Editing a minibinder against an Enterococcus DUF7448 protein

The starting design is an 82-residue minibinder that lays its second helix across the strands and loops of a DUF7448 domain-containing protein from Enterococcus. Nothing here has been made or tested: structures and outcomes alike are computed.

Target sequence: MWKDYVSLKELKKDLIFKKIVEWSESELILEDGTKLEVVCSEYDCCAYAGGEFKNVKLDAVITDIKIFDKGKRGYNGDGHTSYAEVVVYHNRNEIAKAKCTANDGNGGYYYSVCALKVKDKLCVVTDA

Starting binder: NLELKYEYEEEVNGVKVKVRLYGEKHIIIDDINGKEILRVEKTKEELKDFSLDLVENPEKYGITEEEAFIARKLIQRIIRKI

In silico complex, binder last:
């Protein structure tokens, strides 16, 4: 029932020094078939989480991945949404970015988790 | 003598609360005025069951239903970090 999460450092081990060969909004596919997915790993009721990759550069080798907190927004009664960006690097160059969100549902009483998934590992991107 | 490991604030329906984790299992949740909502000493595995029980039986812990939902959310975030 409960999900276990690993650090980004641990998640990166399956991704570093591999080329991105295909992509969609929800995933990057690497040269060895490894998938990096953005998923809603946990949610309750009307809450939801997720993210979308865009502007992915193919045939670029992954050297680092970072997660940047982009704040929380919302107003009374409609819950809050937390925002984050996952940025994939080749050296100092951005080669992929996913804009990610997690919402805590009506009244802010619920929860959701946006996570990166690689094989059986999950790493929290943002939660609410 | 316990070390503060995590501290963060959260707002739910205009209610601001602060969560503090000392050591690996001491969690304190206060409201914006410094009033203690909940104080527990529980391991990660104990927190998983506890967070569900809070919402189902808030009066058992001397808190309102609203406080229980807030506390569950905050505790779940701690569970994901430890």
């Amino acid at each position: 029932m409960w999900k276990d999460y690993v650090s980004l450092k641990e998640l990166k081990k399956d991704l570093i020094f591999k080329k991105i060969v295909e992509w969609s909004e929800s995933e990057l596919i690497l040269e060895d078939g490894t998938k990096l997915e953005v998923v809603c790993s946990e949610y309750d009721c009307c809450a939801y989480a997720g993210g979308e990759f865009k502007n992915v550069k193919l045939d670029a080798v992954i050297t680092d991945i970072k997660i940047f907190d982009k704040g929380k927004r919302g107003y009374n009664g409609d819950g809050h949404t937390s925002y984050a960006e996952v940025v994939v690097y080749h050296n100092r160059n951005e080669i992929a970015k996913a804009k990610c969100t997690a919402n805590d549902g009506n009244g802010g009483y619920y929860y959701s988790v946006c996570a990166l998934k690689v094989k059986d590992k999950l790493c929290v991107v943002t939660d609410a | 003598n316990l070390e503060l490991k995590y501290e963060y604030e959260e707002e739910v329906n205009g209610v601001k609360v602060k969560v503090r984790l000392y050591g690996e299992k001491h969690i304190i949740i206060d409201d914006i005025n410094g009033k203690e909502i909940l104080r527990v000493e529980k391991t990660k595995e104990e927190l998983k069951d506890f967070s569900l029980d809070l919402v189902e039986n808030p009066e058992k812990y001397g808190i309102t239903e609203e406080e229980a939902f807030i506390a569950r959310k905050l505790i779940q975030r701690i569970i994901r970090k430890i």

Along that helix, Glu66 and Phe69 meet the target's Tyr109, while Gln76 and Ile79 lie against its Trp2. The binder's Lys73, Arg77 and Arg80 pair with acidic target side chains, and its first strand and first helix add further contacts. Each mutant is built on the running best, initially this design, and compared with it.

1. The binder's Arg72 rests against target Tyr111. R72N would impair predicted recognition of the target. True? Not true; recognition stays about level, and the edit is not kept. Asn72 has no lasting target contact, and binder Gln76 also loses touch with Tyr111. These contacts appear to be worth little in the starting design.

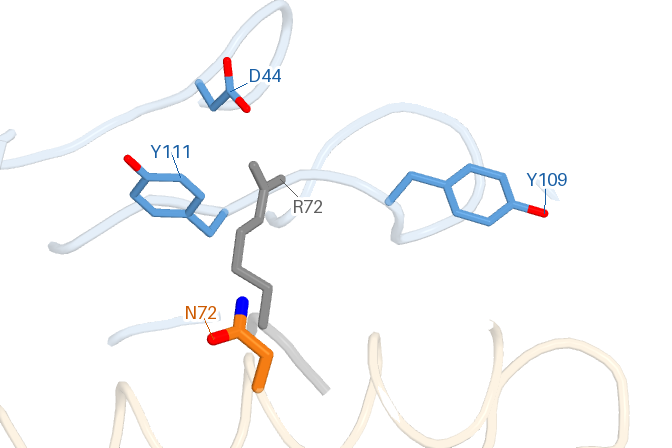
R72N with target Asp44, Tyr109 and Tyr111, showing the old side chain in gray, the new one in orange and target residues in blue. Here and below, any dashes link polar atoms that lie close in one sampled model; the text counts only contacts that most of the models share.

2. Does R72L, which swaps the same arginine beside target Tyr111 for leucine, strengthen predicted binding? No, it gets weaker, and the mutant cannot be placed reliably on the target. Since asparagine is tolerated, the trouble may be leucine's greasy, branched side chain more than the loss of arginine.

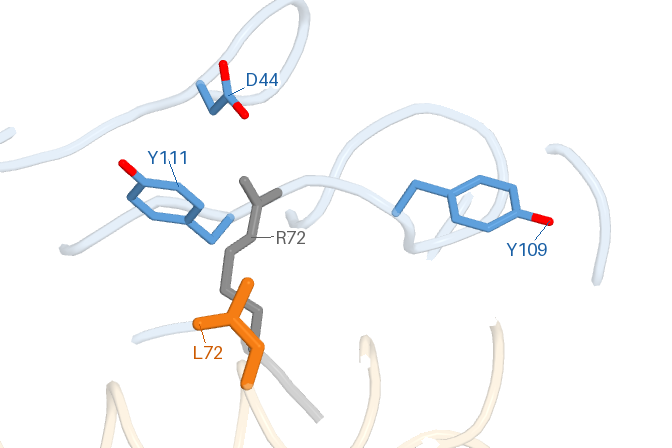
R72L beside target Asp44, Tyr109 and Tyr111.

3. The binder's Lys73 forms a salt bridge with target Asp104 and a hydrogen bond to the backbone of target Gly108. Is K73E predicted to bind worse than the running best? Yes, worse, with no dependable bound structure. Reversing the charge probably turns attraction to Asp104 into repulsion, and glutamate cannot donate lysine's hydrogen bond.

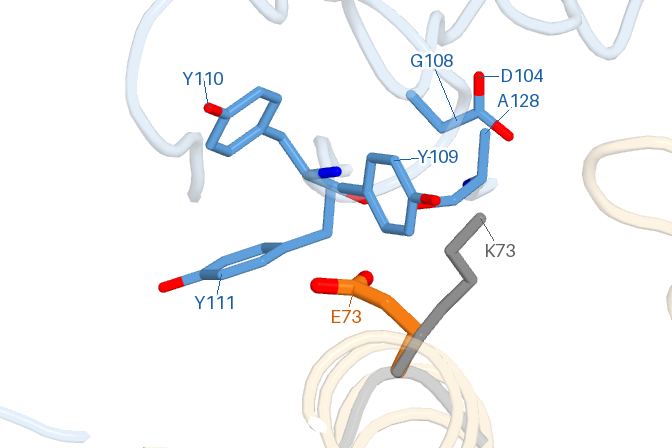
K73E among target Asp104, Gly108, Tyr110 and Tyr111.

4. R72K+Q76M changes two binder residues that touch target Tyr111, with Gln76 also meeting target Trp2. Is this mutant modelled as a tighter or a looser binder than the running best? Looser, and its placement is uncertain. Methionine may lack a polar tip that position 76 needs, but neither edit is tried alone.

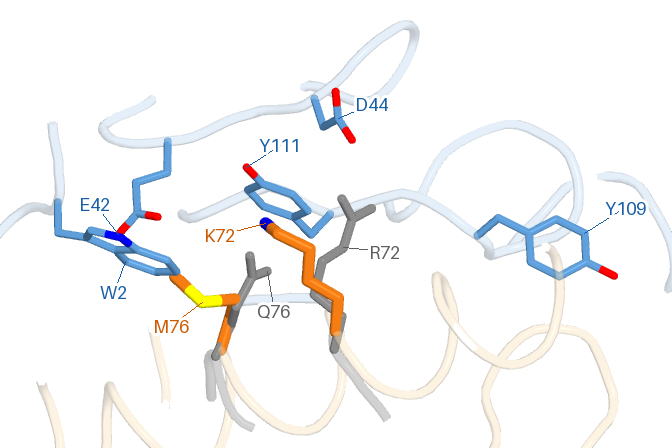
R72K+Q76M with target Trp2, Glu42 and Tyr111.

5. The binder's Lys48 leans on target Trp2. Its Arg80 lies against target Tyr5, Val113 and Val124 and forms salt bridges with Glu42 and Asp127. K48D+R80F would impair predicted recognition. True? True, and no trustworthy complex emerges. Phenylalanine cannot pair with either acid, a plausible cost, although K48D may contribute.

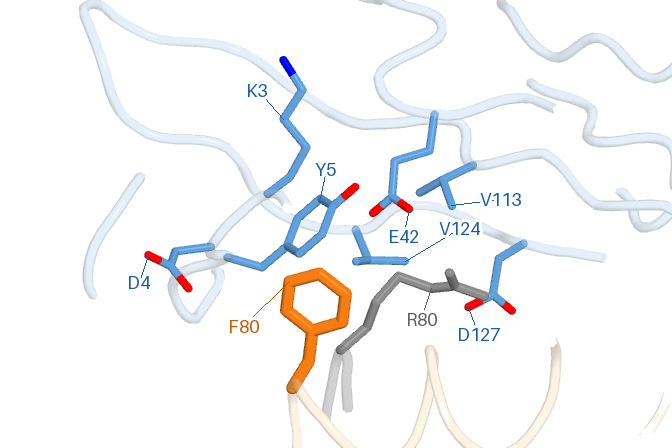
R80F with target Tyr5, Glu42, Val113, Val124 and Asp127.

6. Y8K+E41N alters two binder strand residues that have no consistent contact with the target. Does it strengthen computed binding? No, binding gets weaker and the docking is unclear. The contacts do not explain this result.

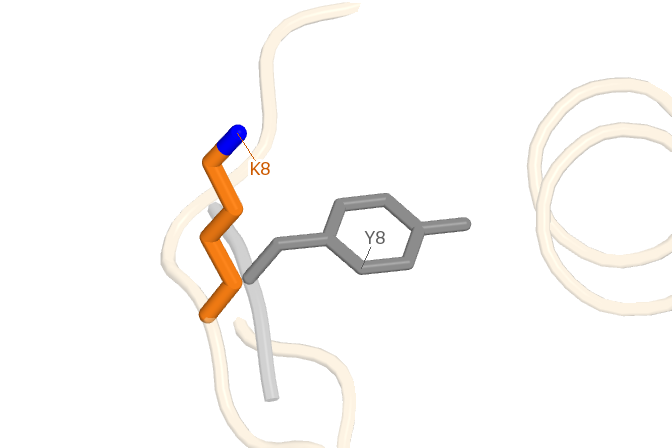
Y8K in the binder's first strand.

7. G14S+R72W replaces a binder loop glycine that has no regular target partner, along with the arginine on target Tyr111. Is it expected to bind worse than the running best? Yes, worse, with its position unresolved. Tryptophan, like leucine, may be too hydrophobic here, or the loop may need glycine's flexibility.

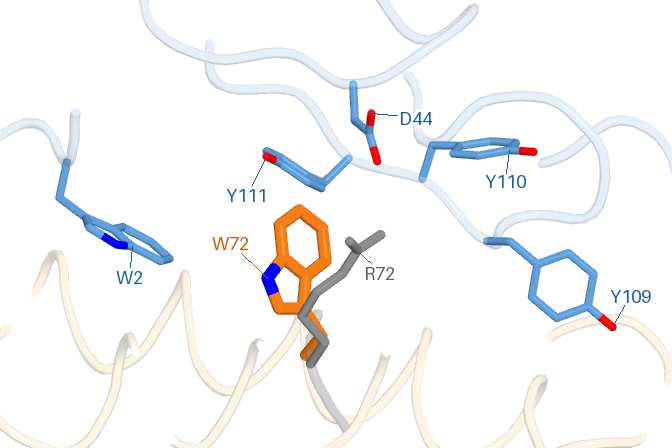
R72W near target Trp2, Tyr109, Tyr110 and Tyr111.

8. K48W+R80F puts aromatic rings in place of the lysine on target Trp2 and the arginine bridging target Glu42 and Asp127. Is predicted binding tighter or looser? Looser, without a convincing fit. Both mutants containing R80F fall behind, which suggests that the salt bridges matter, but both also change binder Lys48.

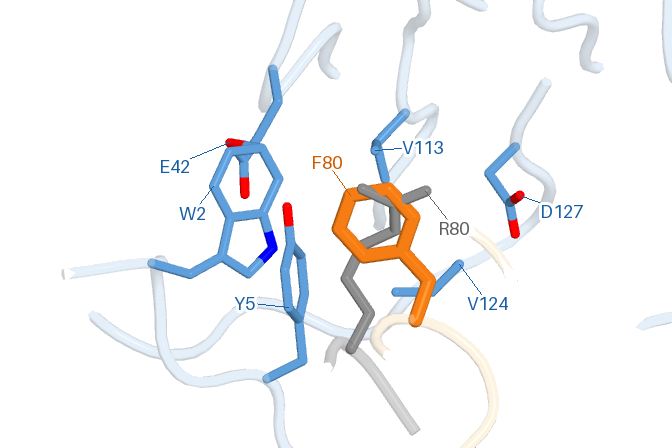
R80F with target Trp2, Tyr5, Glu42 and Asp127.

9. R72N+Q76R returns to the binder's Arg72, on target Tyr111, and its Gln76, on target Trp2 and Tyr111. The pair would impair predicted recognition. True? Not true; recognition improves greatly, and this becomes the running best. Asn72 again has no lasting partner. Arg76 stays against both rings and adds a hydrogen bond to Tyr111 and a salt bridge with target Glu42. Because R72N alone is neutral, Q76R probably drives the gain, at least alongside Asn72. Arginine seems well suited to a spot where aromatic rings and an acid sit together.

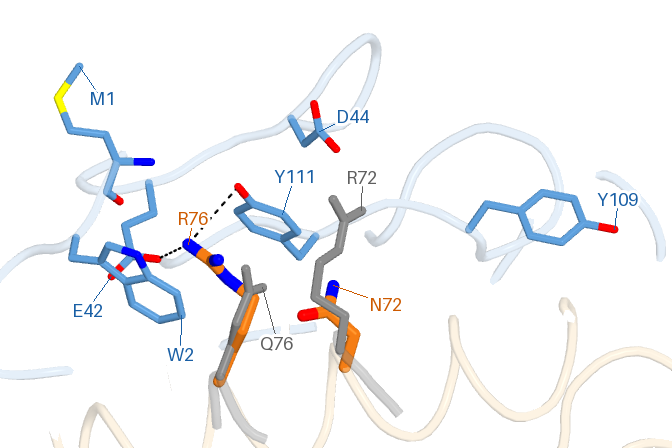
R72N+Q76R with target Trp2, Glu42 and Tyr111.

10. The binder's Glu10 pairs with target Lys72 but lies near the like-charged Asp104, while binder Lys73 holds that aspartate and the target's Gly108 backbone. Does E10D+K73L strengthen predicted binding? No, it gets much weaker, leaving no reliable arrangement. Leucine can make neither of lysine's polar bonds, a likely cost, though the shorter acid may hurt too.

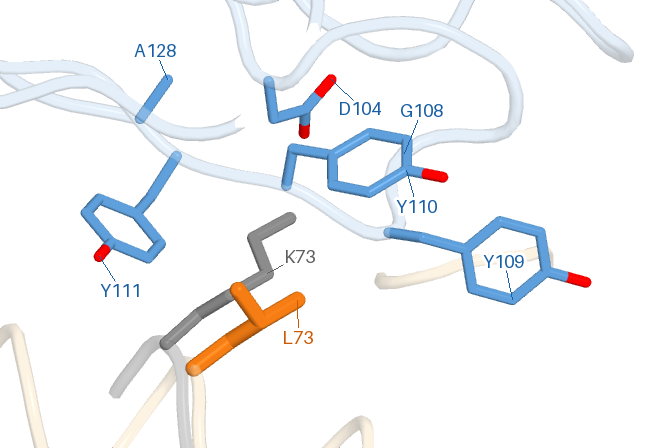
K73L with target Asp104, Gly108 and Tyr111.

11. T43D+F69M changes a binder loop threonine with no stable target contact and the phenylalanine lying on target Tyr109. Is it predicted to bind worse than the running best? No, it's better, and both edits carry forward. Met69 reaches target Tyr109 and Tyr110, while Asp43 remains unengaged. Binder Ile70 now meets Tyr109, binder Tyr8 hydrogen-bonds to target Lys72, and binder Arg80 leaves target Val124. Flexible methionine may fit the tyrosine loop better than a rigid ring, but its effect cannot be separated from that of T43D.

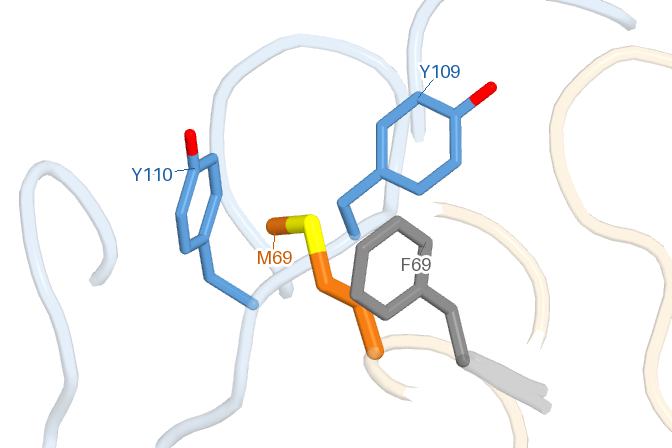
F69M beside target Tyr109 and Tyr110.

12. Y8I+R77K replaces the tyrosine bonded to target Lys72 and the arginine paired with target Asp127. Is the mutant a tighter or a looser binder? Neither; predicted affinity roughly matches the running best, which stays. Ile8 loses the hydrogen bond, while Lys77 keeps the salt bridge, bonds to the Asp127 backbone and touches target Ala128. Some packing shifts elsewhere too. Gains and losses may cancel, or both edits may be mild.

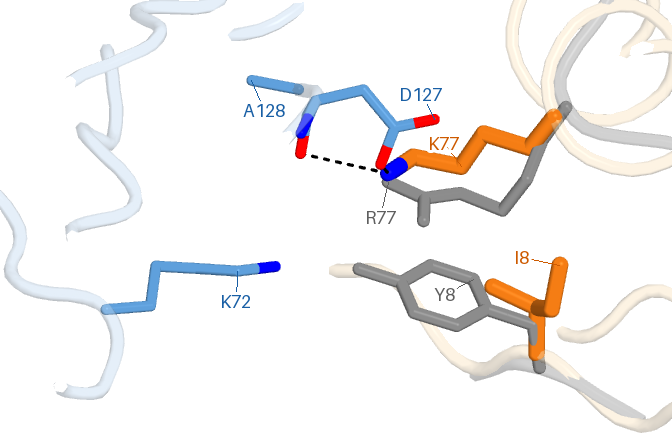
Y8I+R77K with target Lys72, Asp127 and Ala128.

13. The binder's Lys48 now pairs with target Asp4 as well as touching Trp2, and its Arg77 still holds target Asp127. K48H+R77Y would impair computed recognition. True? True, recognition suffers. His48 stays on Trp2 without the salt bridge, and Tyr77 only grazes Asp127. Lost charge pairing is the likely cause, with each edit's share unknown.

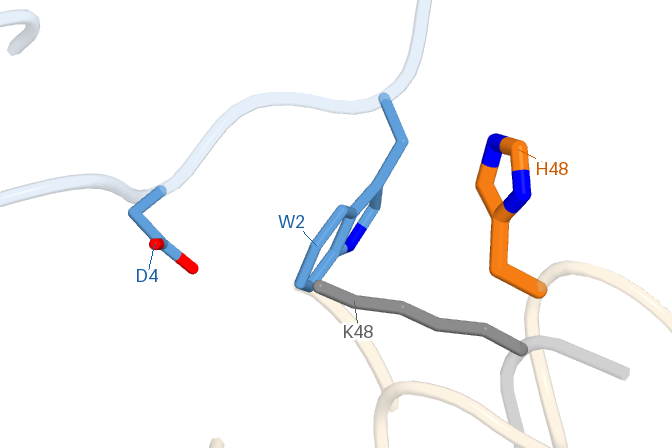
K48H beside target Trp2 and Asp4.

14. In the running best, binder Glu10 sits near target Asp104 with no salt bridge of its own. Does E10D alone strengthen predicted binding? No, it gets weaker. Asp10 makes no persistent contact, and the binder shifts. Its Asn13 gains target His80, but its Tyr8 loses target Lys72 and its Val12 leaves target Gly108 and Tyr109. That rearrangement probably outweighs any relief from charge repulsion.

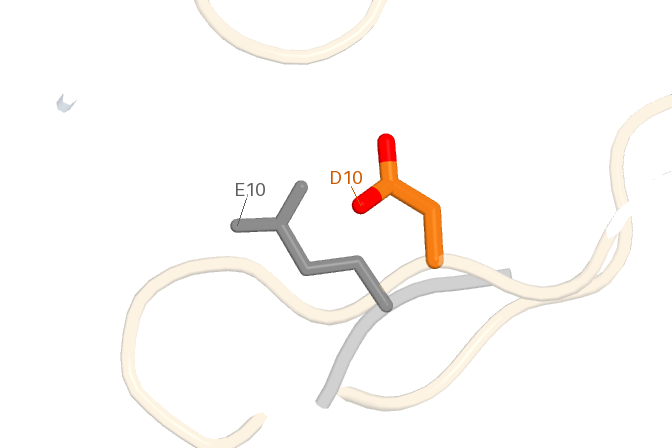
E10D in the binder's first strand.

15. Phe50, in the binder's first helix, has no sustained contact with the target. Is F50L modelled to bind worse than the running best? No, it's better, and the edit is kept. Leu50 does not engage the target either, and binder Glu66 loses its hydrogen bond to target Tyr109. The contacts offer no explanation, though altered packing within the binder is one possibility.

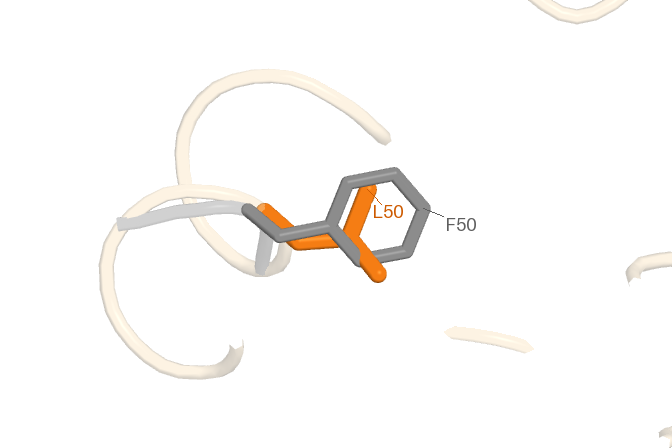
F50L in the binder's first helix.

16. The binder's Lys73 now pairs with target Asp104, bonds to the backbones of Gly108 and Tyr110, and lies along Tyr111. Is K73Y predicted to be tighter or looser than the running best? Far looser, with no credible placement. As with glutamate and leucine at this position, the likely problem is the missing slender, positively charged side chain that can satisfy the acid and backbone together.

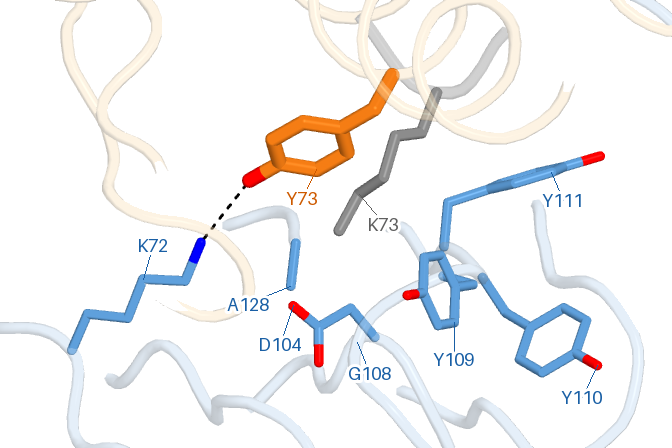
K73Y among target Asp104, Gly108, Tyr110 and Tyr111.

17. The binder's Ile79 sits on target Trp2, and its Arg80 touches target Tyr5 and Val113 while bridging Glu42 and Asp127. I79E+R80M would impair predicted recognition. True? True, severely, and the bound geometry is in doubt. Methionine, like phenylalanine, cannot form salt bridges, and glutamate is a poor substitute for a hydrophobic contact. Either or both could be responsible.

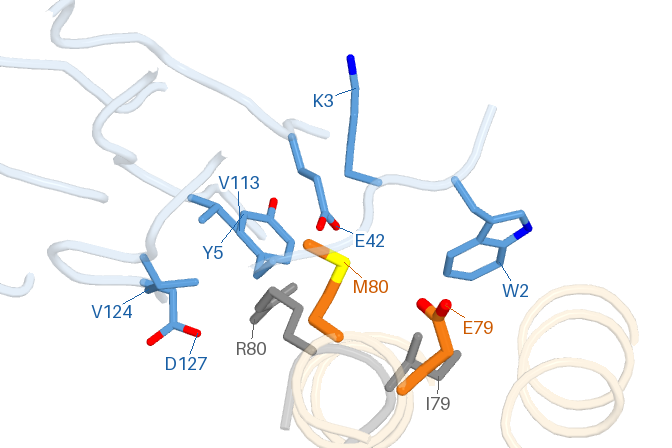
I79E+R80M with target Trp2, Tyr5, Glu42 and Asp127.

18. E10Y+R77M replaces the glutamate near target Asp104 and the arginine that holds target Asp127 by both side chain and backbone. Does it strengthen modelled binding? No, binding gets much weaker. Tyr10 hydrogen-bonds to target His80 and Asp104, and Met77 rests against target Asp127 and Ala128 without polar bonds. Binder Tyr8 also loses target Lys72, and binder Lys73 leaves target Tyr111. Losing the charge at position 77 may be the main cost, consistent with the lysine and tyrosine mutants there, but E10Y could share the blame.

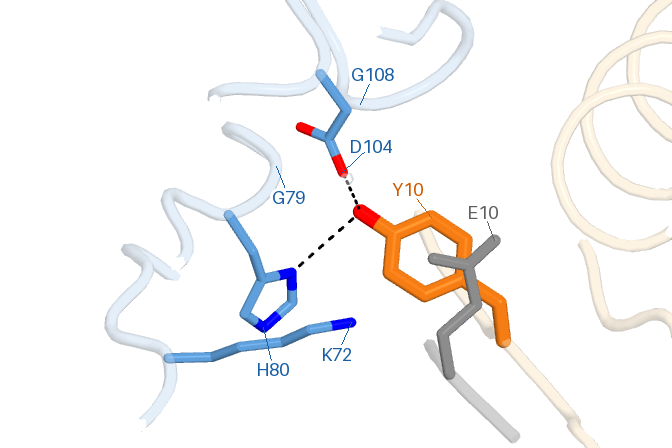
E10Y with target Lys72, His80 and Asp104.

The best design overall is mutant 15, which carries T43D+F50L+F69M+R72N+Q76R. It is predicted to bind far better than the start, and its interface is modelled with confidence.

Final binder: NLELKYEYEEEVNGVKVKVRLYGEKHIIIDDINGKEILRVEKDKEELKDLSLDLVENPEKYGITEEEAMIANKLIRRIIRKI

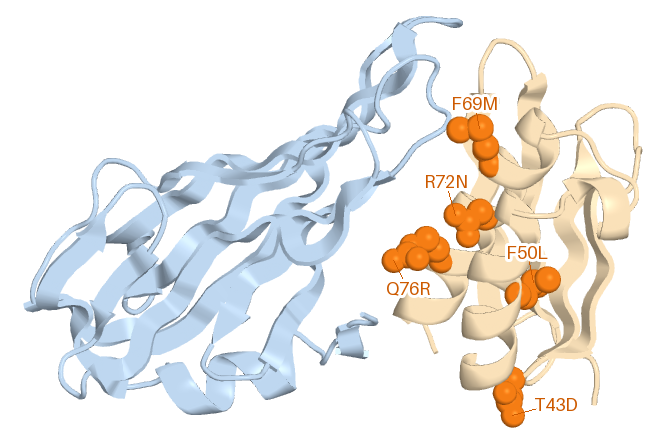
The whole final complex, with the target in pale blue, the binder in pale orange and side chains that differ from the start as orange spheres.

Against this target, the predictions favor a helix of long, positively charged side chains that reach acids set among aromatic rings. On the binder, that means lysine at 73 for target Asp104 and the nearby loop backbone, arginine at 76 for target Glu42, Trp2 and Tyr111, and arginine at 80 for target Glu42 and Asp127. Position 77 appears to accept either arginine or lysine opposite Asp127.

Around these charges, the favored design has hydrophobic Met69 and Ile70 on the target's tyrosine loop and Ile79 on its Trp2. It retains binder Lys48, and glutamate fares better than aspartate at 10. Binder position 72 needs no target contact and tolerates a small polar residue, while leucine at 50 helps from outside the interface.

The predictions argue against hydrophobic residues at binder position 72 and, above all, against giving up the positive charge at 73, 77 or 80. Although many of those edits come in pairs, every mutant that loses one of these charges is predicted to bind more weakly.